How can one small protein satisfy a surface that mixes greasy helical patches with charged and hydrogen-bonding side chains? It must cover the hydrocarbon while leaving the polar groups either a partner or access to water. That is the problem posed by this site on the cytotoxic translational repressor of a toxin-antitoxin stability system from Actinomycetes.

Target sequence: MKYPPATRVDHEKFCLTEQWTRRKTSTGKTGTQHHNYELGLPDGRVLLTRISHPINREDYGVALWNHILRGQLEVTNEDFWNCVKSKILPDRGFAQKDVANAIPSDVVNILVNKFHVAEQEVRRITAIEAVTLMSNLFAEEISKRTDNSGQ

The starting design is a helical minibinder of 93 residues: SKYKKLVEEFFEFIENEDDMNKKIEAYYDLLDSIKDDEKLSKGLEEFFYDYEALFNGVEDLKYYYGADPETVKYADSVAQAYMKLGKKELLAL

Computed backbone of the complex, before any changes:
Amino acid sequence: MKYPPATRVDHEKFCLTEQWTRRKTSTGKTGTQHHNYELGLPDGRVLLTRISHPINREDYGVALWNHILRGQLEVTNEDFWNCVKSKILPDRGFAQKDVANAIPSDVVNILVNKFHVAEQEVRRITAIEAVTLMSNLFAEEISKRTDNSGQ
Amino acid sequence: SKYKKLVEEFFEFIENEDDMNKKIEAYYDLLDSIKDDEKLSKGLEEFFYDYEALFNGVEDLKYYYGADPETVKYADSVAQAYMKLGKKELLAL
């Protein structure tokens, strides 16, 4: 209400202004339903945000936009609009500056906080290994919960 | 629960949708519709957080990391199995 609705154009302008990197696919144009941007953080995580094609002036709904702000961009509405309108870059308040192995932030959160994998161990593996480890841990969880449900 | 049909429709939608942002929209529409059922709402929130990470992980492996096809296939099978488990568990609430 106090901020205008964000559009896909605004979303991309934020990414360009804060100097996010447009992700390159490894195999060409497969999976290009989005402009996919990444931002490496000083704490070693990588933020990922996805902007659906076409990049137009269609408004995001409130719930989707708040999800993107909080979960993908990790900024407030105020920080977002200060960046888009005034080129004031957001400050996410980092205390750590270790070099990352480019593991997505949500994967790190699941490994560390849900599955209690030591942060030190997560820092020693590649992004492929981290996603695979997450998949393995969920496979174990599924097996356990399927047996307990009595099907 | 009285929301069984809405939950079934949600899972049918996300099963056939490739755009995560559209899945997220459907998720919030369902959350709003079921908000008076706290147990179902919490279960849906926990499910979708995990599912979003699994689904995006499969896309990263396949399109951005260039992981070998067996790794992609395995991760996809886990994401699909988790979706099926989530559907079963939420319908049981």

All structures and effects on binding here come from computation, not experiment. Each mutant is built on, and compared with, the baseline, meaning the best design so far.

Q: True or false: E to Q at position 52 would outperform the starting baseline in binding the target.

A: False, the two are predicted to roughly tie. From binder helix 3, either side chain hydrogen-bonds to target H67, which suggests that this contact does not need a negative charge. The baseline keeps E52.

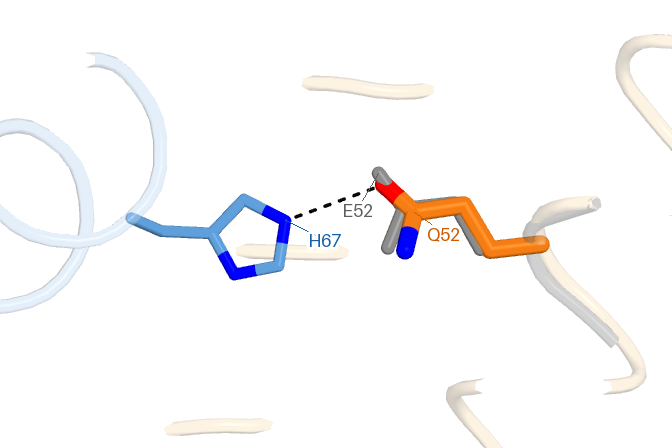
E to Q at position 52 beside target H67, with the old side chain gray, the new one orange and target residues blue. Here and below, any dashes link polar atoms that lie close in one sampled model; the text follows the consensus of the predictions, so the two can differ.

Q: I'm considering a mutant with G to S at position 57, A to I at position 81 and L to Q at position 85. Does it bind better or worse?

A: Better; predicted binding improves. In helix 3, S57 rests against target V131, and in helix 4, I81 rests against target I142, where their smaller predecessors hardly reach. Q85 keeps the contact with target I142 but gives up target R145. Filling small gaps may explain the gain, though no edit can be credited separately. All three enter the baseline.

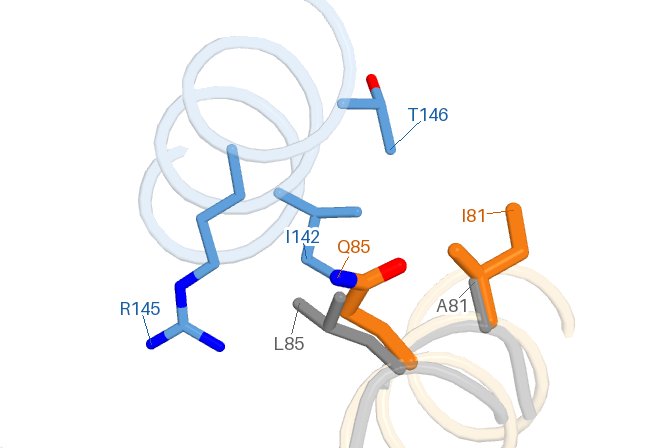
L to Q at position 85 and A to I at position 81, with target I142, R145 and T146.

Q: How would you characterise the impact of Y to E at position 64 on the bound state?

A: The modelled bound state is strongly destabilised. This helix 3 tyrosine lies against target R23, K24, T25 and N36 and hydrogen-bonds to target T32 and N36. Glutamate retains only the R23 contact, and the backbone hydrogen bond between binder Y63 and target S26 also goes. A negative charge near basic residues apparently cannot replace the broad ring.

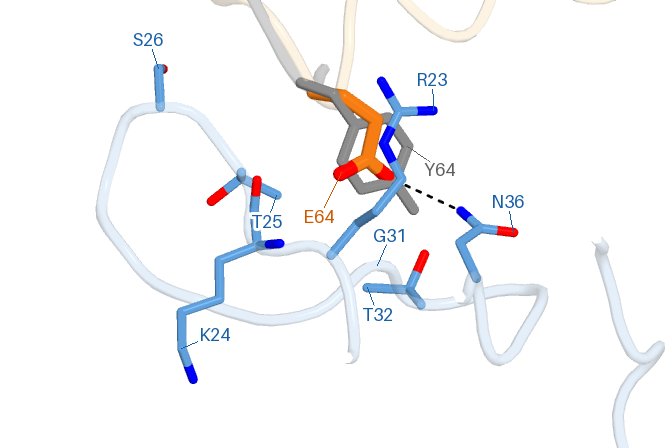
Y to E at position 64, with target R23, K24, T25, S26, T32 and N36.

Q: Assess whether E to D at position 89 is likely to gain or lose affinity.

A: It is predicted to lose a great deal. The shorter acid in helix 4 keeps the salt bridge to target R145 but no longer nestles against it. Elsewhere, binder Y63 and Y64 lose contacts with target S26 and T25, while binder D18 gains some. Reach may matter as well as charge, although these distant shifts cloud the explanation.

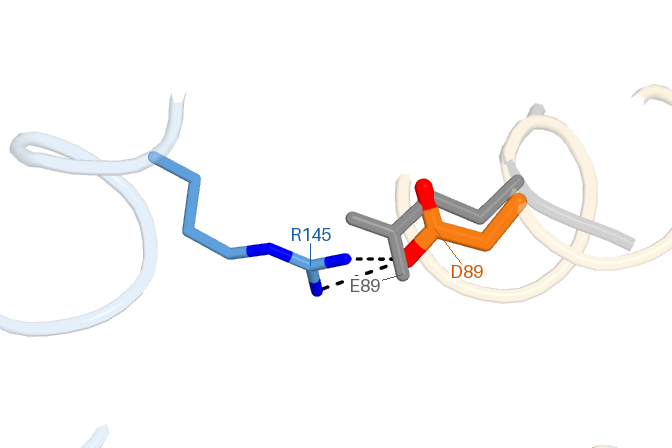
E to D at position 89, with target R145.

Q: True or false: Y to N at position 28 would outperform the baseline.

A: False, it is predicted to underperform. From helix 2, tyrosine touches target A63 and H67 and hydrogen-bonds to the histidine. Asparagine meets only target A63; it has hydrogen-bonding groups, but seems too short to deliver them.

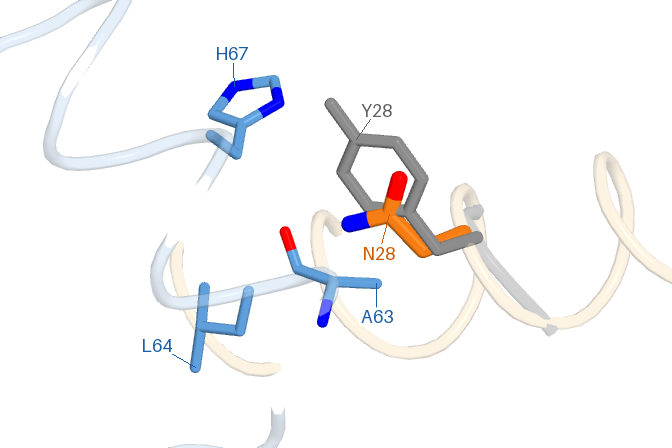
Y to N at position 28, with target A63, L64 and H67.

Q: I'm deciding whether to order the mutant with Y to L at position 82. Does it bind better or worse?

A: Neither, predicted binding is about the same. Both helix 4 side chains cover target F138 and I142, so hydrophobic bulk seems sufficient here, without a ring or hydroxyl. The baseline keeps Y82.

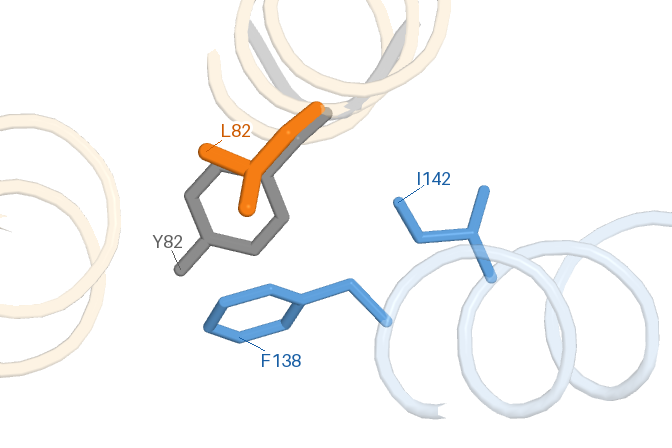
Y to L at position 82, with target F138 and I142.

Q: What does E to W at position 89 do to the bound state?

A: It destabilises the computed complex. Tryptophan leans on target I142 and R145, and binder Q85 gains a hydrogen bond to target T146, but the salt bridge is gone. The added surface apparently does not repay the lost charge pairing.

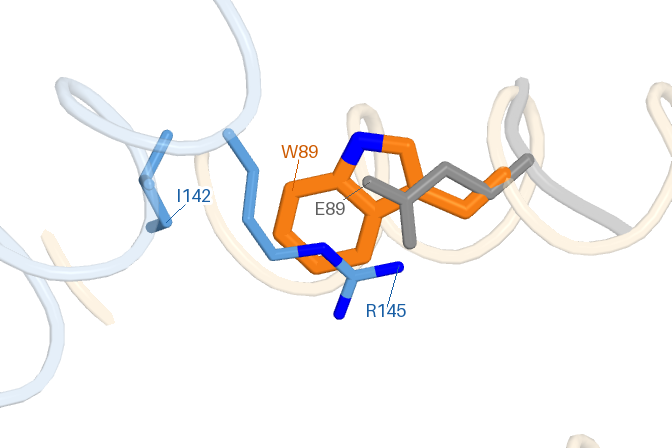
E to W at position 89, with target I142 and R145.

Q: Is V to H at position 78 likely to gain or lose affinity?

A: A large loss is expected. Valine in helix 4 sits against target S135 and A139. Histidine hydrogen-bonds to target S135 and touches target N136 and A139, but binder Y74 loses its hold on target S135 and N136, including a hydrogen bond. The larger ring probably makes its contacts at its neighbour's expense.

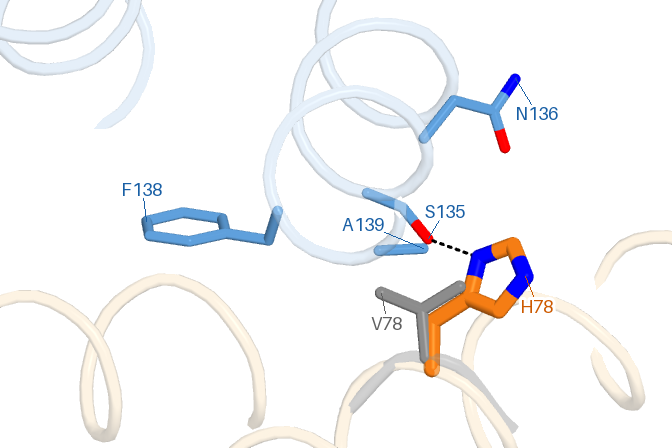
V to H at position 78, with target S135, N136, F138 and A139.

Q: True or false: D to H at position 60 would bind better than the baseline.

A: False, predicted binding is weaker. The helix 3 aspartate forms salt bridges with target R23 and R50, whereas histidine offers only a hydrogen bond to the former. Binder N56 and E59 make new polar contacts with target R50, yet an acid at position 60 still seems the better match for these arginines.

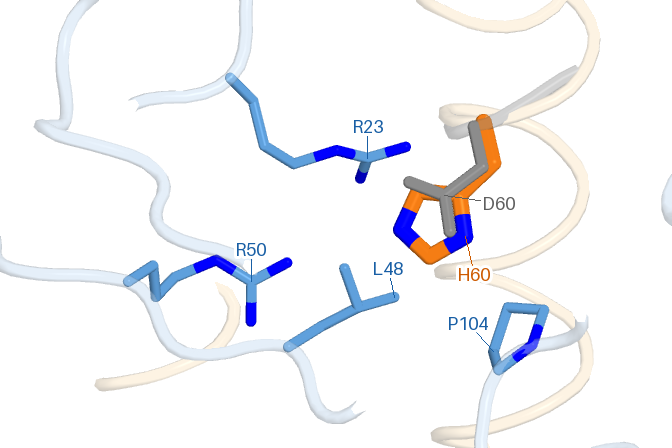
D to H at position 60, with target R23, L48, R50 and P104.

Q: Suppose I order the mutant with Y to I at position 49. Does it bind better or worse?

A: Much worse; predicted binding drops sharply. Tyrosine in helix 3 hydrogen-bonds to target N109 and lies against target I110. Isoleucine cannot make that bond and only grazes I110, suggesting that the position needs length and a polar tip.

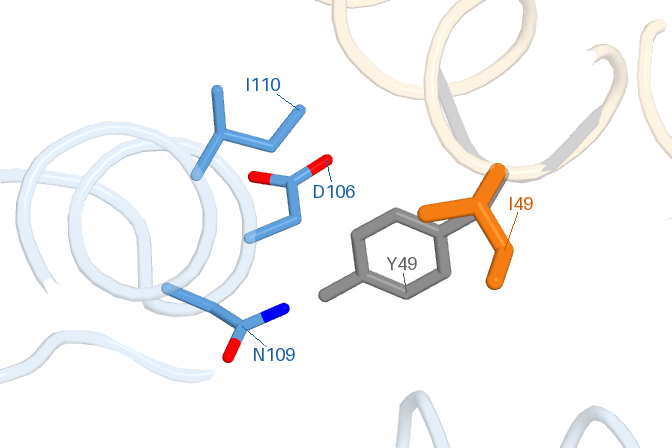
Y to I at position 49, with target D106, N109 and I110.

Q: How does I to M at position 24 affect the bound state?

A: The modelled bound state is destabilised. Either helix 2 residue contacts target L64 and H67. With methionine, however, binder E52 loses its hydrogen bond to target H67 and binder A53 parts from target D106, although other contacts appear. The branched, stiffer isoleucine may support its surroundings better.

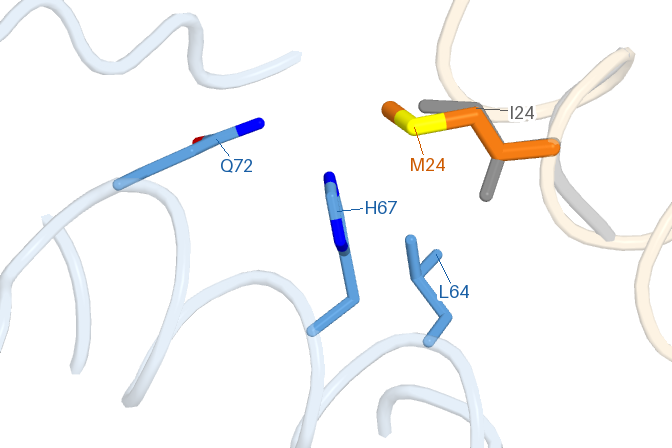
I to M at position 24, with target L64, H67 and Q72.

Q: Assess whether D to L at position 18 is likely to raise or lower affinity.

A: It is predicted to raise it. This binder loop residue only brushes target Q33 before and after the edit, so the contacts do not explain the gain. L18 joins the baseline.

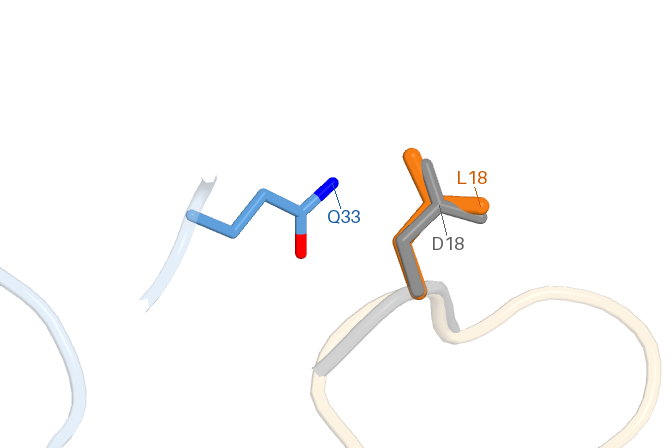
D to L at position 18, with target Q33.

Q: True or false: Y to I at position 64 would outperform the baseline.

A: False, it is predicted to fall far short. Isoleucine touches only target R23, giving up target K24, T25, T32 and N36 along with the hydrogen bonds. Since glutamate fares similarly, neither charge nor greasiness alone seems to replace tyrosine's shape and hydroxyl.

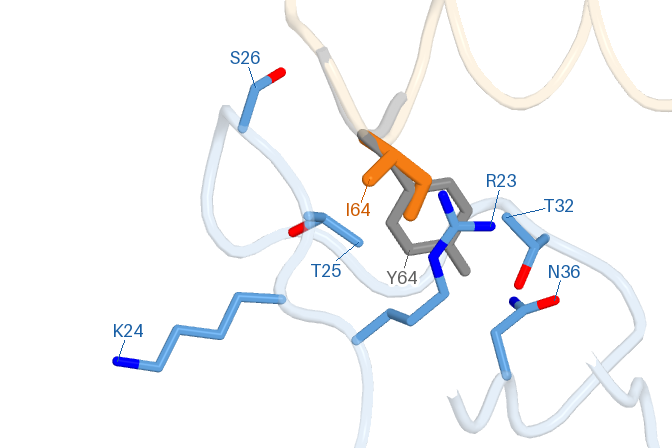
Y to I at position 64, with target R23, K24, T25, S26, T32 and N36.

Q: I'm weighing a mutant with D to H at position 19, Y to L at position 49 and A to L at position 67. Does it bind better or worse?

A: Far worse, by prediction. In the binder's loops, H19 trades hydrogen bonds to target H34 and S52 for contact with target Q33, and L67 settles onto target I128 as binder L61 leaves it. L49 loses the hydrogen bond to target N109 and scarcely reaches target I110. That echoes isoleucine at position 49, but the blame cannot be assigned to one edit.

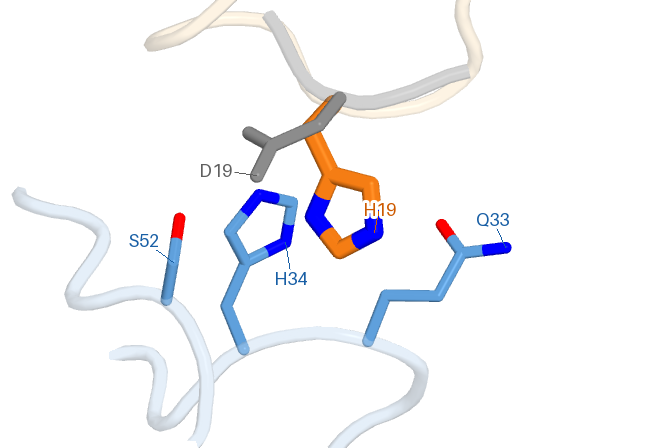
D to H at position 19, with target Q33, H34 and S52.

Q: With L18 now in the baseline, how would you characterise the impact of I to M at position 24?

A: The computed bound state is destabilised, this time severely. Methionine again keeps target L64 and H67, while the links from binder E52 to target H67 and binder A53 to target D106 again vanish. The contacts leave the larger penalty unexplained.

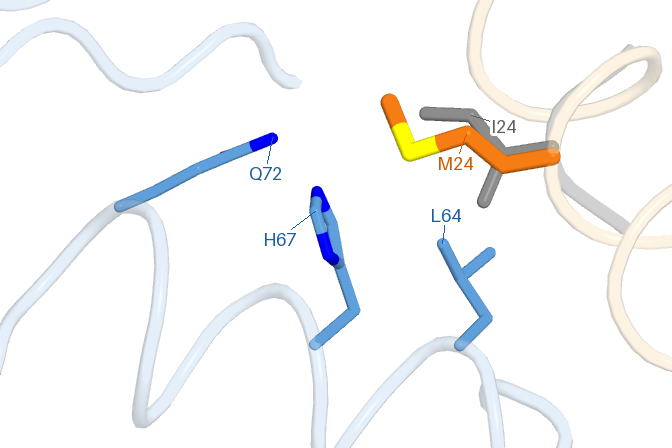
I to M at position 24, with target L64, H67 and Q72.

Q: Is S to N at position 57 likely to gain or lose affinity?

A: A steep loss is predicted. Asparagine keeps serine's contact with target V131, adds target M134 and hydrogen-bonds to target D106. Meanwhile binder Y64 loses its hydrogen bond to target T32, and binder E89 lies less closely against target R145. Perhaps the larger polar group is costly to fit where glycine and serine sit comfortably.

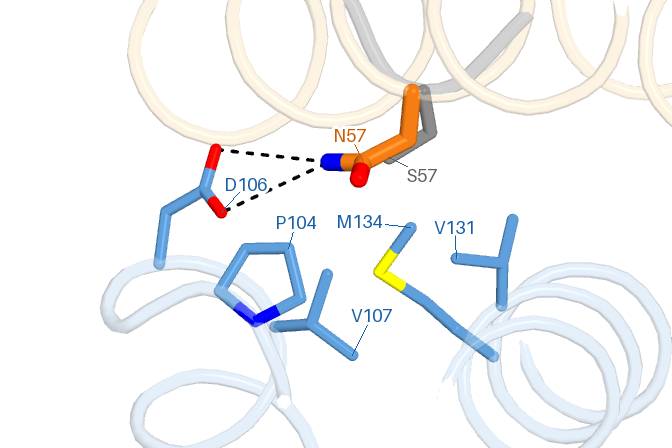
S to N at position 57, with target P104, D106, V107, V131 and M134.

Q: True or false: N to Y at position 21 would outperform the baseline.

A: True, it is predicted to bind better. In helix 2, tyrosine preserves asparagine's hydrogen bond to the backbone of target R50 and its contact with target L64. It also spreads across target R50, Y60, I68 and Q72, hydrogen-bonding to the glutamine. Filling this partly hydrophobic patch seems to outweigh the lost hydrogen bonds to target T32, H34 and S52. Y21 is carried forward.

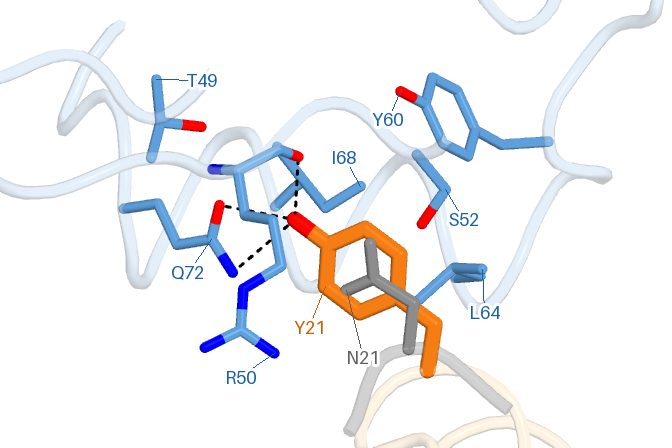
N to Y at position 21, with target R50, S52, Y60, L64, I68 and Q72.

Q: I'm thinking of ordering the mutant with Y to M at position 28. Does it bind better or worse?

A: Much worse; modelled binding falls markedly. Methionine still touches target A63 and H67 but lacks the hydrogen bond to the histidine, and binder Y21 sits less snugly against target Q72. Asparagine loses that same hydrogen bond, which points to a role for tyrosine's hydroxyl. The baseline keeps Y28.

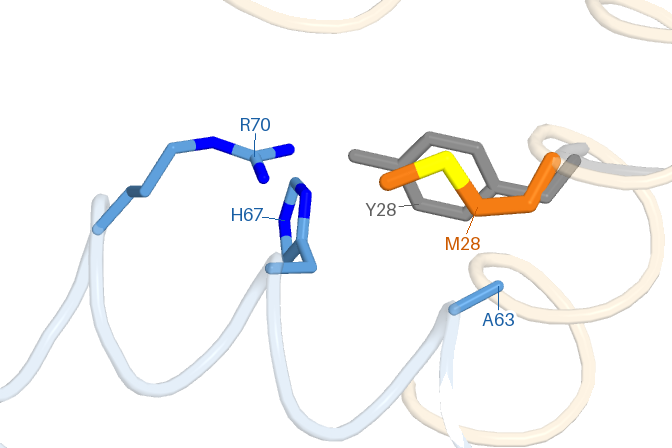
Y to M at position 28, with target A63, H67 and R70.

The best design overall carries D to L at position 18, N to Y at position 21, G to S at position 57, A to I at position 81 and L to Q at position 85. It is predicted to bind far better than the start, and its interface is modelled with confidence.

Final sequence: SKYKKLVEEFFEFIENELDMYKKIEAYYDLLDSIKDDEKLSKGLEEFFYDYEALFNSVEDLKYYYGADPETVKYADSVAQIYMKQGKKELLAL

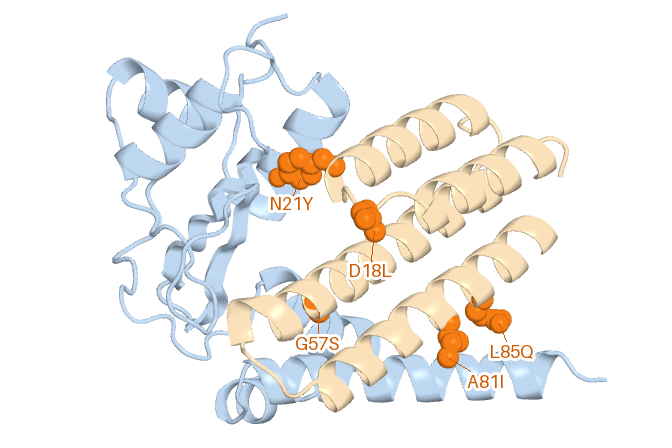
The whole final complex, with the target pale blue, the binder pale orange and side chains that differ from the start as orange spheres.

What, then, does this target want? The predictions favor tyrosines at binder positions 21, 28, 49 and 64, each combining broad contact with hydrogen bonding, respectively to target R50 and Q72, to H67, to N109 and to N36. They also favor acids opposite arginines: binder D60 for target R23, and the longer E89 for target R145.

Along the target's helices, the computed preference is for a close fit, with isoleucine at binder position 24, a small residue such as serine at 57 and valine at 78. Binder S57, I81 and Q85 improve on the start as a set, and L18 is favored for reasons that remain unclear. Position 52 accepts glutamate or glutamine, and position 82 tyrosine or leucine.

The predictions argue against replacing the binder's tyrosines at 28, 49 and 64, removing its acids at 60 and 89, shortening E89, placing methionine at 24, or enlarging 57 and 78 to asparagine and histidine. A new contact is worth judging alongside whatever it costs the rest of the interface.